A tryptophan in a loop is the most distinctive residue of this site on an alkaline-shock protein from Nocardiaceae, where it lies alongside a helix and a stretch of strand. The structures and outcomes described here all come from computation, and none has been measured.

The target: MTDSEPGGDATRGTLEVRERVVTRIAEIAAGRVSGVERVAGGLTARTLPHVEASVRSGRVTATVEAATRWPTPIADVASRIRTAVSEDLVRASGLDVDTIDVRVHYVAPERNSTTTRRVE

The starting design, a 70-residue minibinder: QTKEEKLKEMDKYFKGAKFYDKNDNPISKEEFLKQGLEYLRKKYGRDDFTLEDLVNNLNFPFYYSDRPRQ

Here is the predicted structure of the unmutated complex.
Amino acid sequence: MTDSEPGGDATRGTLEVRERVVTRIAEIAAGRVSGVERVAGGLTARTLPHVEASVRSGRVTATVEAATRWPTPIADVASRIRTAVSEDLVRASGLDVDTIDVRVHYVAPERNSTTTRRVE
Amino acid sequence: QTKEEKLKEMDKYFKGAKFYDKNDNPISKEEFLKQGLEYLRKKYGRDDFTLEDLVNNLNFPFYYSDRPRQ
Repeated sequence: MTDSEPGGDATRGTLEVRERVVTRIAEIAAGRVSGVERVAGGLTARTLPHVEASVRSGRVTATVEAATRWPTPIADVASRIRTAVSEDLVRASGLDVDTIDVRVHYVAPERNSTTTRRVE
Repeated sequence: QTKEEKLKEMDKYFKGAKFYDKNDNPISKEEFLKQGLEYLRKKYGRDDFTLEDLVNNLNFPFYYSDRPRQ
């Protein structure tokens, strides 16, 4: 905690550090939601849950990409992610949360036969 | 499983969801199903996939968004 330096590009460097912190807070919050699957990079294009966040004028806009498993109702997972991320961002940063766009998709079960075999 | 059965099953598990394609264009639930089944047909040469088969074989971005529509 003590080595977060506002550098020579104080305004720009500080904004980038804050966006990285916001991103990490949101990823942790999303990962704690019941029904959210953690997916290592390599199975998907990136490790999930994944957040891209922007902080402008004290407001956070973020996109959260997360995964769940069938048959979990996807809209319920998305709503719980939005709530958890919004609450943690406000608590940890004090920033206004403008928009959190939550994108959830299913991931295939890994322990069974490949789903292609089940299709034949 | 008929297309009608797949659409009803989608209503159960995706109730209230908004669907988007890879380019973030909004699409209907029916178009999403159609595109998903077409993708699998081209990839595997079959057209008898269930909805469960679809979601397990096709990492489609099914997502819910609370962003107001433009």

Every replacement is made in the binder, and each variant is compared with the running best, initially the starting design.

Binder Phe62, in a loop, rests against target Tyr106. Does F62Q make the binder less effective in the prediction? Yes, less effective, and no reliable pose emerges. A polar amide is probably a poor substitute for a ring beside the tyrosine.

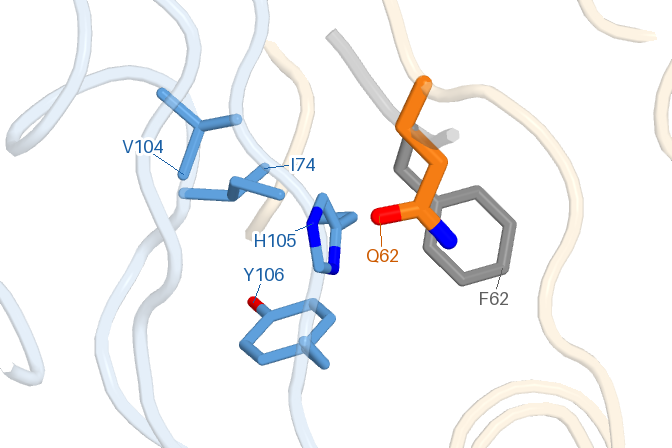
F62Q near target His105 and Tyr106, with the old side chain gray, the new one orange and target residues blue. Only one of the repeated predictions is pictured each time, with dashes for its possible hydrogen bonds; the text follows the consensus of the predictions, so the two can differ.

Binder Val55, in the third helix, touches target Trp70 and Tyr106. Is V55L predicted to enhance affinity, reduce it or be neutral? It is predicted to reduce it, and the binder's placement becomes uncertain. Leucine is also hydrophobic, so its longer reach or different branching may be the difficulty.

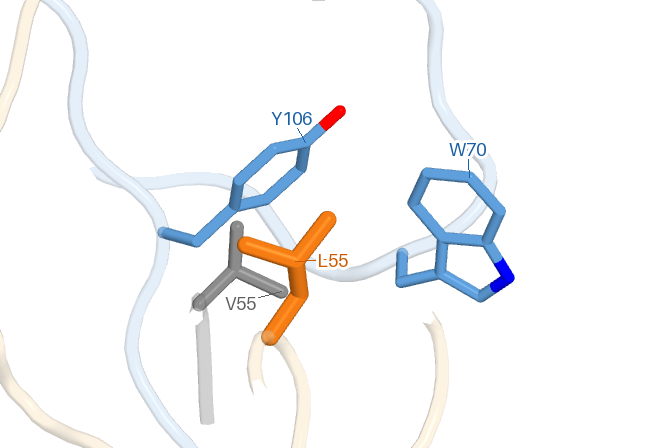
V55L beside target Trp70 and Tyr106.

Is modelled binding impaired by V55Y, which offers those same two target rings an aromatic neighbour? Yes, impaired, again without a trustworthy pose. Both larger side chains fare worse than valine, suggesting that room is limited here.

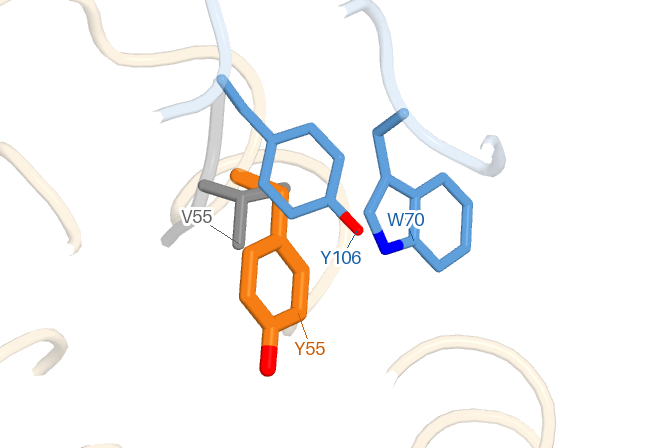
V55Y beside target Trp70 and Tyr106.

Binder Tyr64, on the second strand, lies against Ala75 and Ala78 of the target helix. Does Y64L weaken predicted binding? No, it strengthens it, and this variant becomes the running best. The pose shifts: Leu64 meets target Ile74 and forms a backbone hydrogen bond with target Val104. Binder Phe62 gains a hydrogen bond to target His105 involving the backbone, binder Ala17 reaches Ile74, and binder Asp66 reaches Ala75, although binder Ser65 loses its bond to target Asp101. The smaller side chain may let the two proteins' strands draw together.

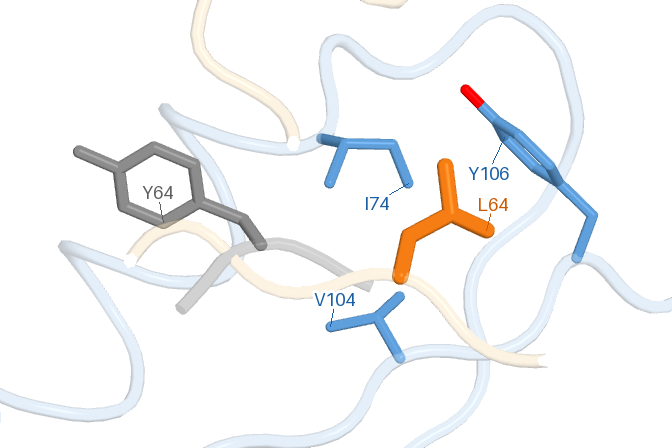
Y64L with target Ile74, Val104 and Tyr106, the old binder laid onto the new pose.

Binder Asp66 now touches target Ala75 and Ala78, hydrogen-bonds to the backbone of Ser79 and forms a salt bridge with Arg82. How should D66V be classed for predicted affinity? As strongly reducing, with no dependable pose. Valine cannot make either of the carboxylate's polar links, and in this setting nothing seems to compensate.

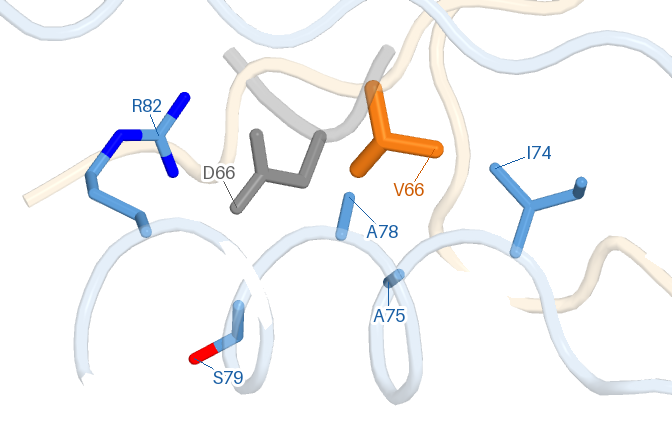
D66V near target Ala75, Ala78, Ser79 and Arg82, the variant laid onto the earlier design's pose.

In the binder's loops, Ala17 touches target Ile74, Leu58 grazes Tyr106 and Ala108, and Arg67 lies against the similarly charged Arg82. Is computed binding impaired by A17V, L58W and R67Y together? Yes, impaired, and the model cannot settle on a pose. Added bulk might outweigh any relief of charge repulsion, but no single replacement can be blamed.

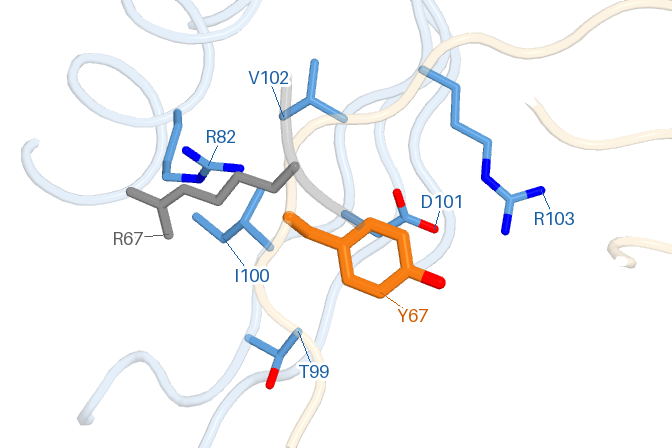
R67Y near target Arg82, Thr99 and Asp101.

Binder Tyr13 contacts target Trp70, Pro71 and Pro73 and shares a backbone hydrogen bond with Ile74. Binder Val55 now touches Trp70, and Arg67 remains beside target Arg82. Do Y13F, V55L and R67E make the binder less effective in the model? Yes, far less, leaving its position unresolved. Glutamate should complement Arg82, but V55L has already been unfavourable alone, and the separate effects are unknown.

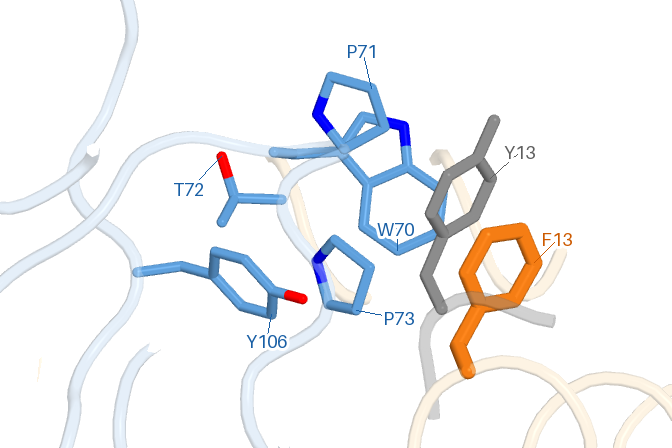
Y13F beside target Trp70, Pro71 and Pro73.

Binder Ser65 hydrogen-bonds to the backbone of target Val102. Is the predicted effect of S65H on affinity enhancing, reducing or neutral? Sharply reducing, and no credible pose is found. A rigid ring close to the backbone may fit badly where the strands meet.

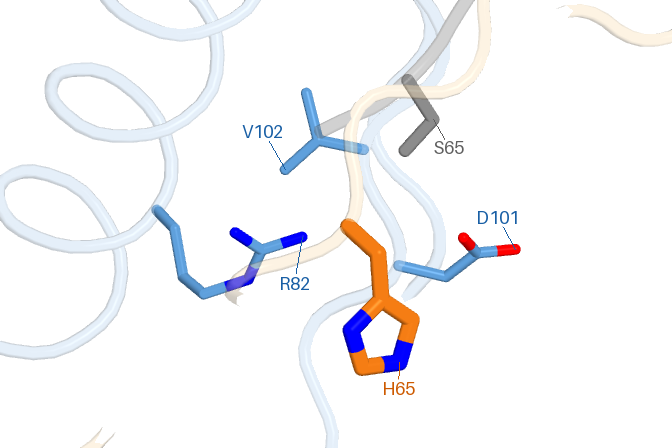
S65H near target Asp101 and Val102, the variant laid onto the earlier design's pose.

Binder Phe14 touches target Trp70 and Tyr106, Tyr63 lies along target Arg103, and Leu64 contacts target Ile74 and Val104. Is predicted binding impaired by F14Y, Y63L and L64F? Yes, severely, with no reliable placement. A ring at position 64 may undo what leucine gained over tyrosine, though the other replacements could matter as much.

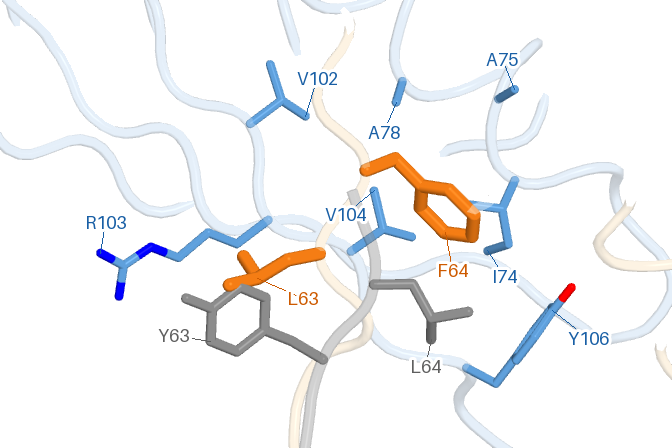
L64F and Y63L near target Ile74, Arg103, Val104 and Tyr106, the variant laid onto the earlier design's pose.

Binder Phe19 has no lasting target contact, Asp66 keeps its links to the target helix, and Arg67 still sits by target Arg82. Do F19I, D66V and R67P lower the binder's predicted effectiveness? No, they raise it greatly, and all three pass into the running best. Val66 nestles against target Ile74, Ala75 and Ala78, with a hydrogen bond to Arg82 that involves the backbone. Pro67 only brushes Arg82, and Ile19 still makes no steady contact.

Elsewhere, binder Tyr63 and Ser65 gain hydrogen bonds to target Arg103 and Asp101, and binder Asn56 reaches Ala108. Binder Phe14 leaves Trp70, while binder Arg69 loses both a salt bridge to Asp101 and an unfavourable approach to Arg103. Since D66V alone fared so poorly, its effect depends on its companions. Perhaps proline removes repulsion and stiffens the chain so that valine can settle, but F19I may contribute too.

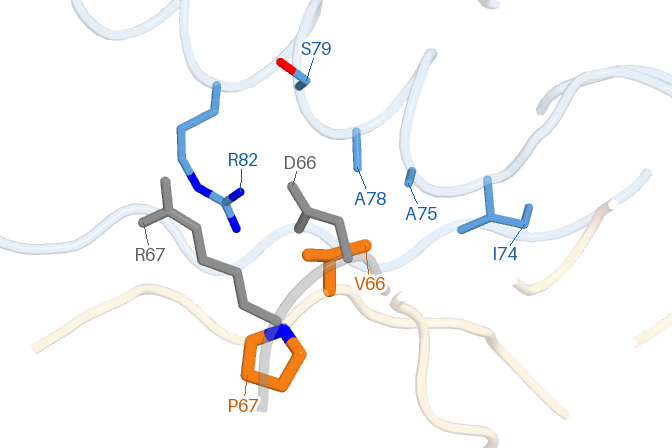
D66V and R67P with target Ile74, Ala75, Ala78 and Arg82.

Binder Asp24 forms a salt bridge with target Arg103, Asn59 has no stable partner, and Pro68 skims target Arg82, Thr99 and Ile100. Which way do D24W, N59L and P68W move predicted affinity, if at all? Far downward, and the pose shifts. Binder Trp24 touches Arg103 without a salt bridge, Trp68 lies against Arg82 and Thr99 with a backbone-mediated hydrogen bond to Arg82, and Leu59 finds no steady partner. Binder Tyr63 and Ser65 lose their bonds to target Arg103 and Val102, and Val66 leaves Ala75. The new contacts apparently do not repay these losses.

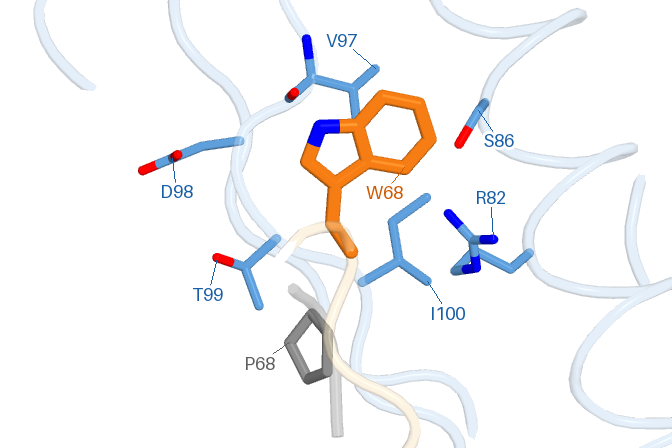
P68W near target Arg82, Thr99 and Ile100, the old binder laid onto the new pose.

Binder Val66 contacts target Ile74, Ala75, Ala78 and Arg82. Is modelled binding impaired by V66P? Yes, heavily. Proline keeps only the contact with Ala78. Its ring restricts the backbone and removes the amide hydrogen, which probably distorts this end of the strand.

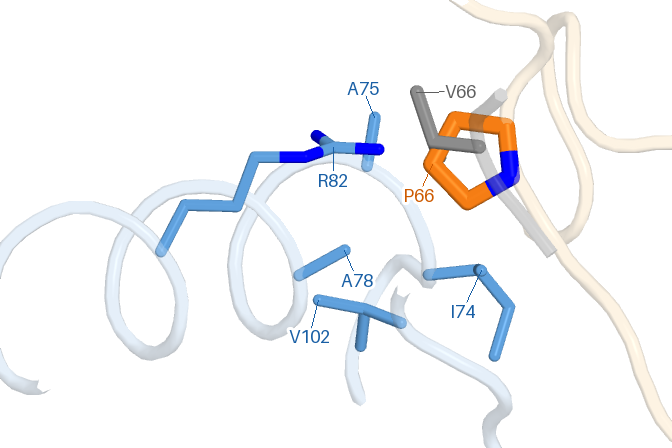
V66P with target Ile74, Ala75, Ala78 and Arg82.

Binder Ser65 now hydrogen-bonds to target Asp101 and the backbone of Val102. Does S65R make the binder less effective in the prediction? No, it is about equally effective, so serine stays. Arginine forms a salt bridge with Asp101. Binder Val66 gains a backbone bond with Val102 but leaves Ala75, and binder Pro68 reaches Asp101. The exchanges seem to balance. Flexible arginine may adapt where histidine could not, although the two are tried in different backgrounds.

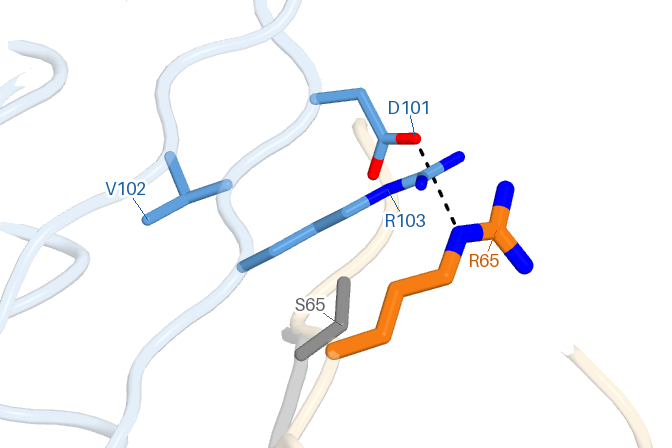
S65R with target Asp101, Val102 and Arg103.

Binder Asp24 pairs with target Arg103, Val55 touches target Trp70 and Tyr106, and Tyr63 hydrogen-bonds to Arg103 while resting against it and His105. How do D24G, V55L and Y63E together classify for predicted affinity? As strongly reducing, with no convincing pose. Glutamate could in principle pair with Arg103, but the variant gives up a salt bridge and a ring and repeats the unfavourable V55L, so several causes are plausible.

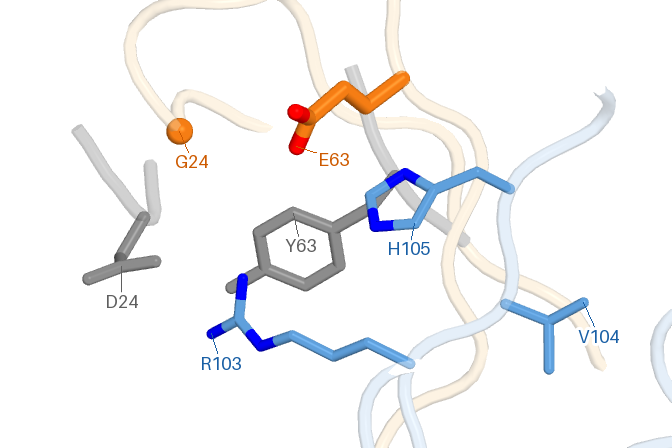
Y63E and D24G near target Arg103 and His105.

Binder Val66 sits against target Ile74, Ala75 and Ala78. Is computed binding impaired by V66I? No, it is roughly preserved, and valine is retained. Isoleucine keeps the same contacts, including the hydrogen bond to Arg82. Both side chains branch next to the backbone and suit a strand, and the extra carbon appears to add little.

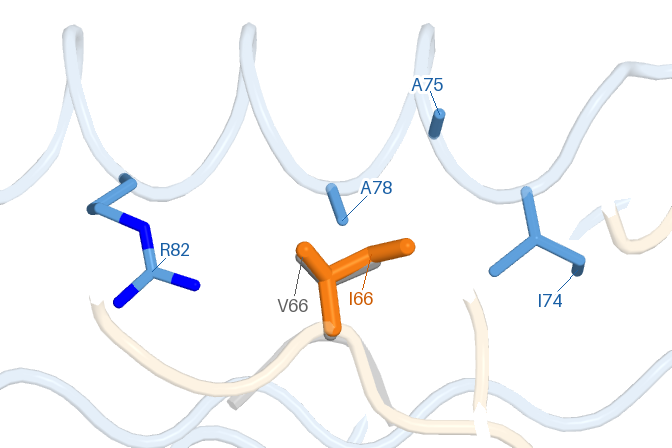
V66I with target Ile74, Ala75, Ala78 and Arg82.

Binder Phe14 touches target Tyr106, Glu52 touches target Trp70, and Asn59 has no regular contact. Do F14L, E52Q and N59H leave the binder less effective in the model? Yes, much less. Leu14 and Gln52 keep the same partners, and His59 gains contact with target His105, including a backbone-mediated hydrogen bond. Binder Tyr63 loses His105, however, and Val66 loses Ala75. The new histidine may displace the tyrosine, but the contacts do not clearly explain so large a drop.

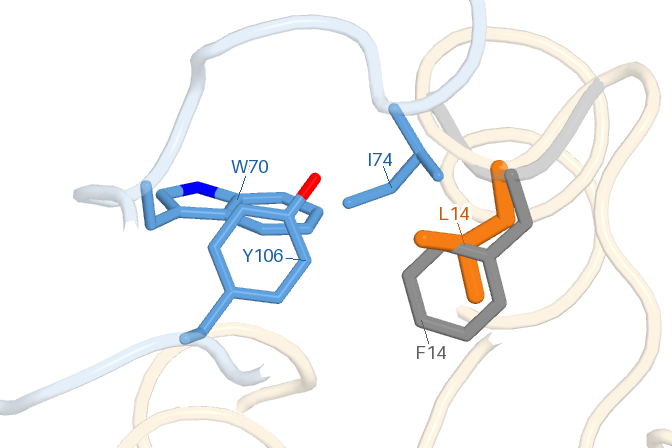
F14L near target Trp70, Ile74 and Tyr106.

The overall best design carries F19I, Y64L, D66V and R67P. It is predicted to bind far better than the start, with a confidently modelled interface.

Its sequence: QTKEEKLKEMDKYFKGAKIYDKNDNPISKEEFLKQGLEYLRKKYGRDDFTLEDLVNNLNFPFYLSVPPRQ

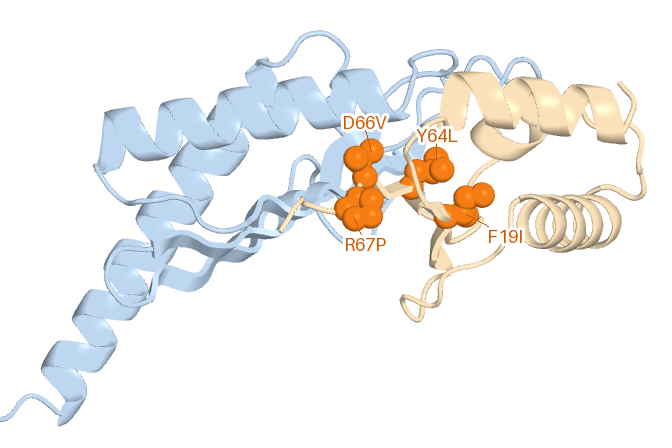
The final complex, with the target pale blue, the binder pale orange and side chains that differ from the start as orange spheres.

The predictions favor a binder strand laid along target Val102 to His105, with compact hydrophobic side chains facing the target helix. That means leucine at binder position 64 against Ile74, and valine or isoleucine at 66 against Ile74, Ala75 and Ala78, a choice supported only alongside Pro67 and Ile19. Toward the target's charged residues, serine or arginine at 65 suits Asp101, while binder Asp24 and Tyr63 engage Arg103. Around target Trp70 and Tyr106, the favored design keeps a small valine at 55 and the rings of Tyr13, Phe14 and Phe62. Positions 13, 14, 24 and 63 are changed only in combinations, so their needs are less certain.

The predictions argue against leucine or tyrosine at 55, glutamine at 62, a return to tyrosine at 64, histidine at 65, proline at 66, and exchanging Asp66 for valine with no accompanying change.